# Reshaping a minibinder against a Bacillaceae GNAT acetyltransferase

The starting design is a 72-residue minibinder that sits along the N-terminal strand of its target, a GNAT family acetyltransferase from Bacillaceae. All structures and binding effects described here are computed predictions, not measurements.

Target sequence: MVHNIIHNRFKLREIEENDWKDIHIYASQPIVCQYQTWGPNSEMETKEFVNQVLLDARKVPRSRFSFAVVDVENKRVVGAGEITIRDFINREGEIGYNVNPNYWGMGLATEVAWLLIKFGFEELNLHRIFATCDPRNIGSKKVLERNEMTKEGRIRESILLKDGWRDSLLYSILEQEWKGLNQ

Starting binder sequence: MRVRVWVYTRRGRRVLLDDFTDEEVEEVVRRGDVDSLEDMDEFYDYVVRLARERGARGFRASDVKAIFIVVD

The binder's third strand pairs with the target's first: binder I67, I69 and V71 form backbone hydrogen bonds with target I6, N4, H3 and M1. On one side, the binder's sheet meets a helical surface bearing target W114, L115, F119, E122 and E123. On the other, the binder's first two helices and the loop between them reach target H3, I6, R9, K11 and V72 to K75.

Each round makes replacements in the reference, the best binder so far, and is judged against it.

## Round 1

Problem: Binder loop residue S36 only grazes target V72, while A66, in the third strand, rests against target H7. Would you expect S36->H with A66->Q to loosen the binder's hold?

Solution: Yes, the predicted hold is far looser, and the reference stays. The variant has no reliable placement on the target. Both new side chains are larger, so crowding is plausible, but neither can be singled out.

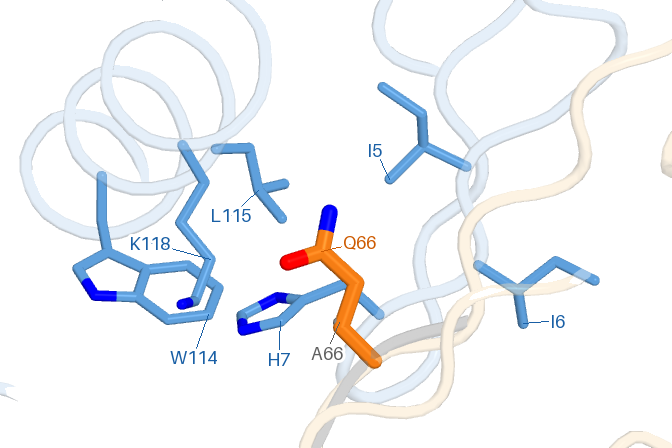
A66->Q, overlaid on the earlier pose near target H7, W114 and L115, with the old side chain gray, the new one orange and target residues blue. In every panel, a dashed line is a polar contact in that particular model; the description keeps to bonds found in a majority of the models.

## Round 2

Problem: Binder L37, in the second helix, lies against target R9 and E73. Binder F68, in the third strand, nestles among target I5, L115 and F119. Is L37->V with F68->P a gain-of-affinity pair?

Solution: No, predicted affinity falls sharply, and the pair is dropped. The binding arrangement becomes uncertain. Proline removes the aromatic ring and tends to disrupt strands, making it a likely cause, although the shorter valine may also contribute.

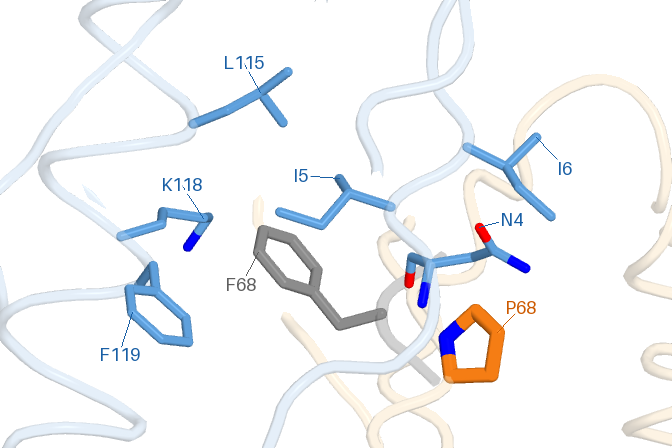
F68->P, overlaid on the earlier pose near target I5, L115 and F119.

## Round 3

Problem: Binder A66 sets its methyl group against target H7. What does A66->V alone do to affinity?

Solution: It lowers predicted affinity, so alanine stays. No trustworthy pose emerges. Valine generally suits strands, so this result, like the glutamine variant, suggests limited room here.

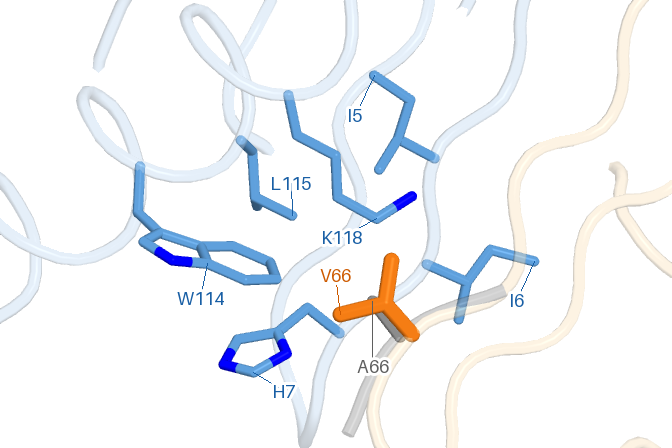
A66->V near target I5, H7, W114 and L115.

## Round 4

Problem: Binder I69, in the third strand, pairs its backbone with target H3 and N4 and also leans on H3. Would you expect I69->L to loosen the hold?

Solution: Yes, the modelled hold loosens greatly, and I69 is retained. The variant cannot be placed with confidence. Leucine is the same size but lacks isoleucine's branch next to the backbone, which probably helps keep this segment extended for pairing.

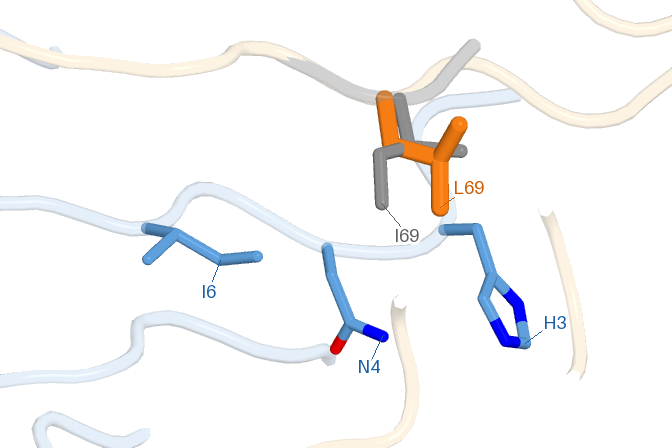
I69->L, overlaid on the earlier pose beside target H3, N4 and I6.

## Round 5

Problem: Binder M40, in the second helix, fits against target I6, R9 and V72. Is M40->I a gain-of-affinity replacement?

Solution: No, it greatly reduces predicted affinity and is set aside. There is no dependable pose to inspect. A stiffer, branched side chain may fit less easily than flexible methionine in this particular reference.

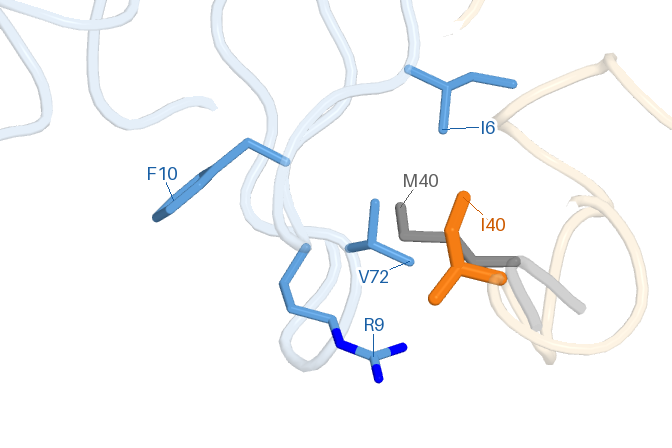
M40->I, overlaid on the earlier pose near target I6, R9 and V72.

## Round 6

Problem: Binder V70, in the third strand, touches target E123. What does V70->I do to affinity?

Solution: It raises predicted affinity, and the variant becomes the reference. I70 keeps the contact with target E123 and also reaches target V2. The extra carbon probably buries more nonpolar surface while preserving the branching that suits a strand.

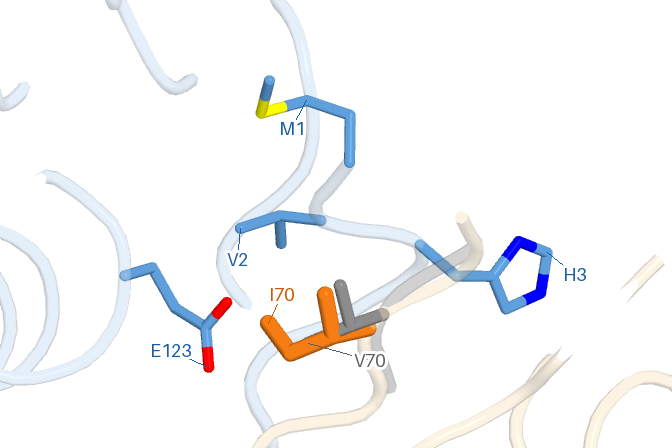
V70->I beside target M1, V2, H3 and E123.

## Round 7

Problem: In the new reference, third-strand residue K65 lies against target H7 and W114, and its backbone hydrogen-bonds to H7. Would you expect K65->N to loosen the hold?

Solution: Yes, the predicted hold is much weaker, so K65 stays. The variant finds no convincing position on the target. Asparagine lacks both the positive charge and the long carbon chain that can lie across aromatic rings, and either loss could matter.

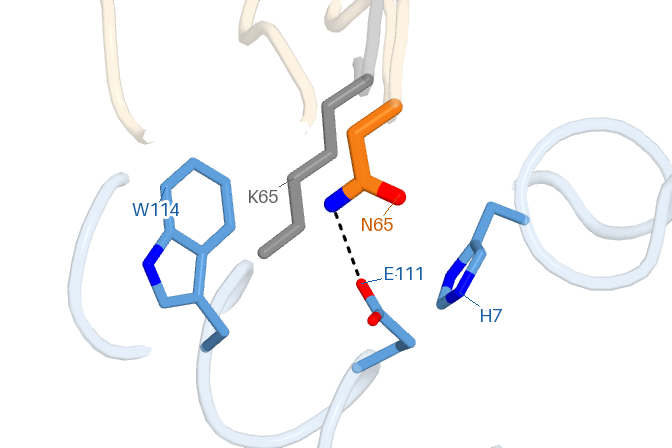
K65->N near target H7, E111 and W114.

## Round 8

Problem: Binder V5, in the first strand, has no persistent contact with the target. Is V5->L a gain-of-affinity replacement?

Solution: Yes, predicted affinity improves, and L5 joins I70 in the reference. Leucine makes no lasting target contact either, and a contact between binder A66 and target W114 disappears. The contacts do not explain the gain; better packing within the binder is one possibility.

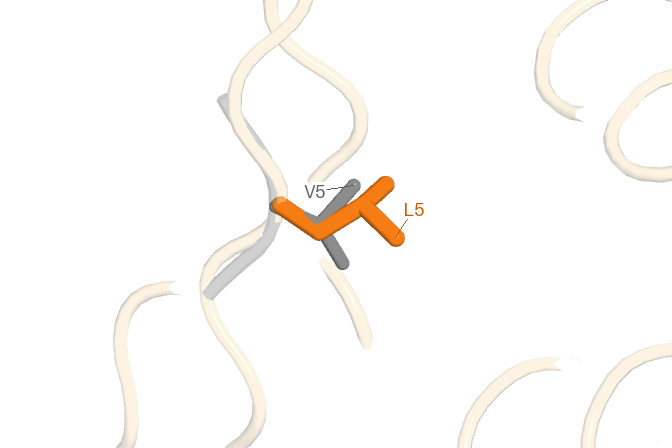
V5->L, with no target residue close enough to be drawn.

## Round 9

Problem: With L5 in place, binder K65 still hydrogen-bonds to target H7 through its backbone and rests on target H7 and W114. What does K65->N do to affinity in this setting?

Solution: It lowers predicted affinity steeply and is discarded again. The pose is once more unresolved, so L5 does not appear to make up for losing the lysine.

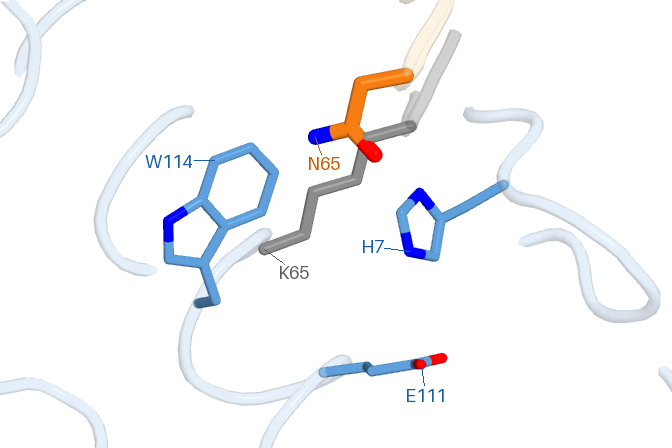
K65->N beside target H7, E111 and W114.

## Round 10

Problem: Binder Y44, in the second helix, touches target I6 and hydrogen-bonds to the backbone of target N8. Binder K65 lies against target H7 and W114. Would you expect Y44->F with K65->F to loosen the hold?

Solution: Yes, the computed hold is far looser, and neither replacement is kept. F44 still touches target I6 but has no hydroxyl for the hydrogen bond. F65 preserves the lysine's contacts, while binder F68 loses touch with target F119. Both phenylalanine and asparagine remove the charge at position 65, which may matter near target E111, but this pair cannot establish that.

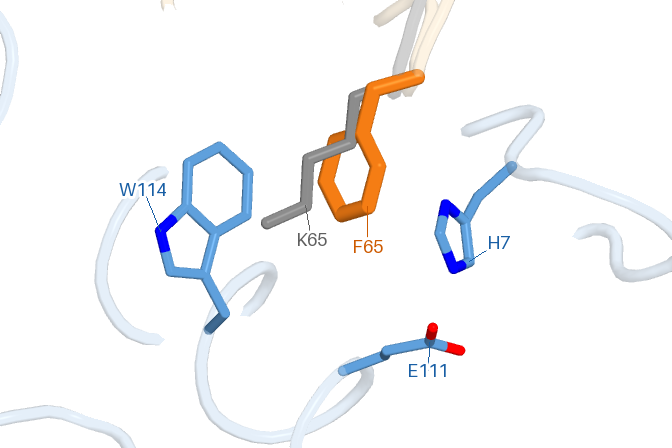
K65->F near target H7, E111 and W114.

## Round 11

Problem: Binder F68 now touches target I5, L115, K118 and F119. Its neighbor I69 has backbone and packing contacts with target H3 and N4. Is F68->I with I69->L a gain-of-affinity pair?

Solution: No, predicted affinity drops greatly, and the reference stands. I68 reaches only target I5, and L69 keeps target N4 but loses H3. Binder V29, G32 and I70 lose contacts with target H3, N4 and V2, respectively. New contacts, from binder A66 to target H7 and W114 and from binder I70 to target H3, do not compensate. Isoleucine seems too short to bridge the target's strand and helix, but I69->L already fared badly alone, so the cost of losing the ring is unclear.

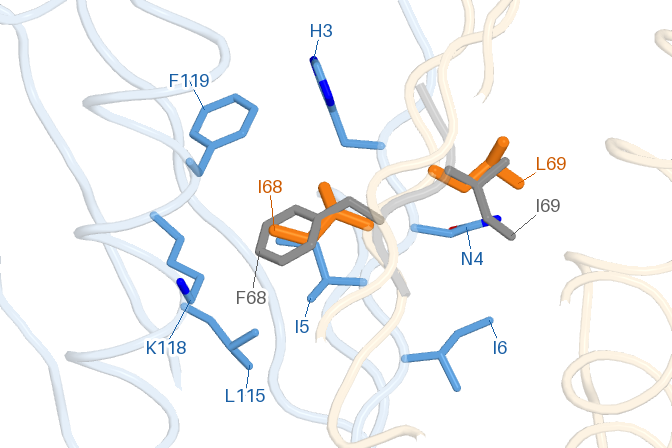
F68->I and I69->L near target H3, N4, I5, L115 and F119.

## Round 12

Problem: Binder loop residue D35 hydrogen-bonds through its backbone to target K75. What does D35->N do to affinity?

Solution: It lowers predicted affinity, so D35 remains. The hydrogen bond survives, leaving the contacts no help in explaining the result. A negative charge may be useful this close to target K11 and K75.

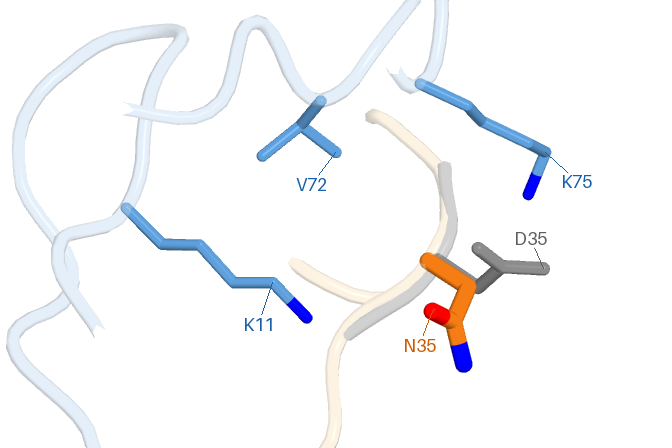
D35->N near target K11, V72 and K75.

## Round 13

Problem: Binder Y8, in the first strand, lies against target W114 and K118. Binder loop residue V34 touches target I6, and its backbone hydrogen-bonds to target K11. Would you expect Y8->V with V34->Y to loosen the hold?

Solution: Yes, the predicted hold weakens drastically, and both are dropped. No credible binding geometry is found. Removing a ring beside target W114 could leave a gap, and adding one in the loop could cause crowding; the two effects cannot be separated.

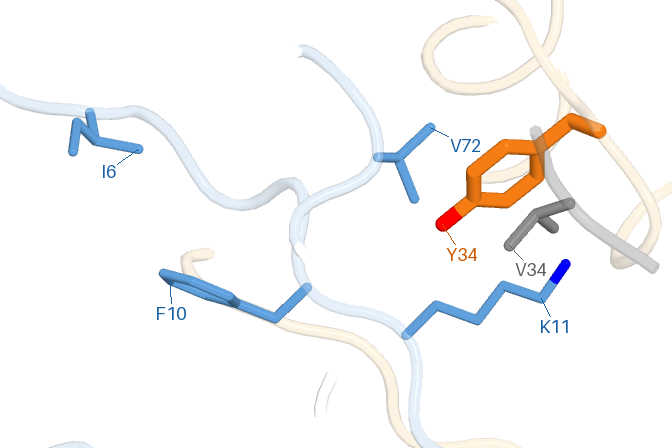
V34->Y near target I6, F10, K11 and V72.

## Round 14

Problem: Binder G32, at the end of the first helix, makes a backbone hydrogen bond to target N4. Is G32->T a gain-of-affinity replacement?

Solution: No, predicted affinity is much reduced, and glycine stays. T32 touches target N4, but its backbone now bonds to target K11 instead, and binder D41 gains a salt bridge to target R9. Meanwhile, binder V29 leaves target H3, and binder D33 and V34 lose their salt bridge and hydrogen bond to target K11. Glycine probably permits a turn that threonine distorts.

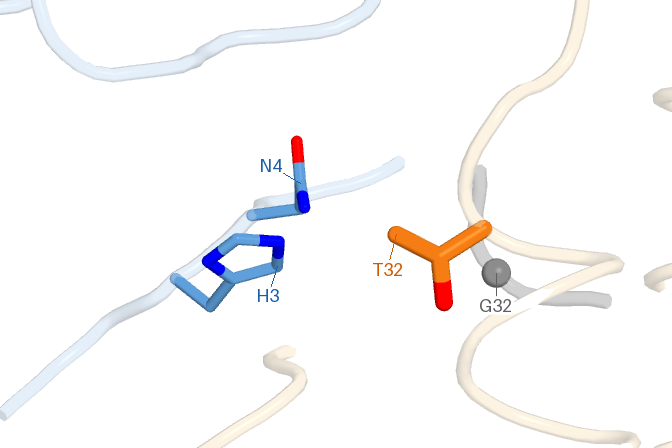
G32->T beside target H3 and N4.

## Round 15

Problem: Binder R11 sits in a loop with no sustained target contact, and binder M40 now touches target I6, N8, R9 and V72. What does R11->S with M40->I do to affinity?

Solution: The pair raises predicted affinity and is carried forward. S11 also stays clear of the target, while I40 keeps target I6, R9 and V72 but not N8. Binder D33 trades its salt bridge with target K11 for a hydrogen bond to target H3, and binder I70 reaches target M1. Since M40->I fared poorly in round 5, its effect seems to depend on context. This variant also carries L5 and I70, so S11 cannot be given sole credit.

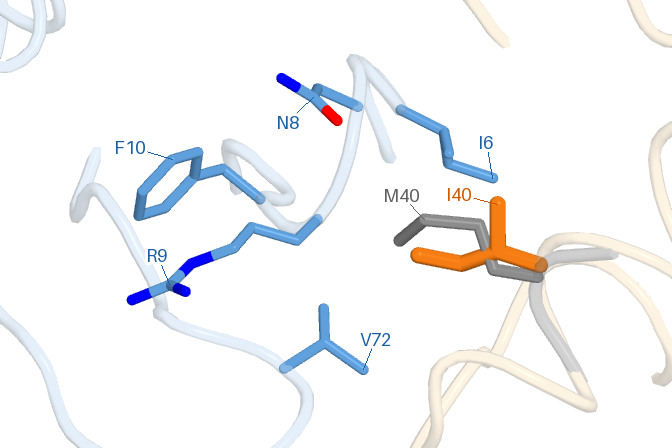
M40->I near target I6, N8, R9 and V72.

## The resulting design

The best design overall carries V5->L, R11->S, M40->I and V70->I. It is predicted to bind far better than the starting design, with a confidently modelled interface.

Final binder sequence: MRVRLWVYTRSGRRVLLDDFTDEEVEEVVRRGDVDSLEDIDEFYDYVVRLARERGARGFRASDVKAIFIIVD

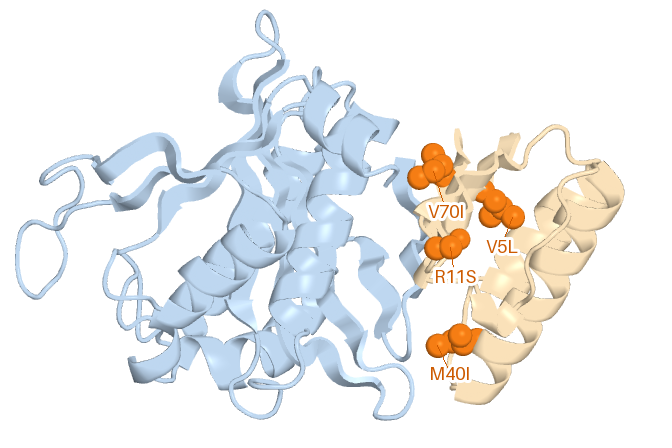
The whole final complex, with the target pale blue, the binder pale orange and the side chains that differ from the start as orange spheres.

## What this target wants from a binder

The predictions favor a strand that pairs with the target's N-terminal strand through binder I67, I69 and V71. Along it, they favor lysine at 65 against target H7 and W114, a small alanine at 66, and isoleucine at 69 and 70, the latter covering target M1, V2 and E123. Aromatic F68 spans target I5 and the helix, although it was only replaced alongside other residues.

On the helical side, the modelled interface sets binder Y8 against target W114 and K118, while binder R4, W6 and R14 supply polar partners for target E123 and E122. On the other side, binder V34, I40, F43 and Y44 surround target I6 with hydrophobic side chains, and binder L37 meets target R9 and E73. The predictions also favor glycine at binder position 32 and an acidic residue at 35, which ends up in a salt bridge with target K11.

They disfavor extra bulk at binder positions 32 and 66, asparagine at 35 or 65, leucine at 69 and, less certainly, proline in the pairing strand. Positions away from the interface still deserve attention, as leucine at 5 shows, and the preference at 40 appears to depend on the rest of the binder.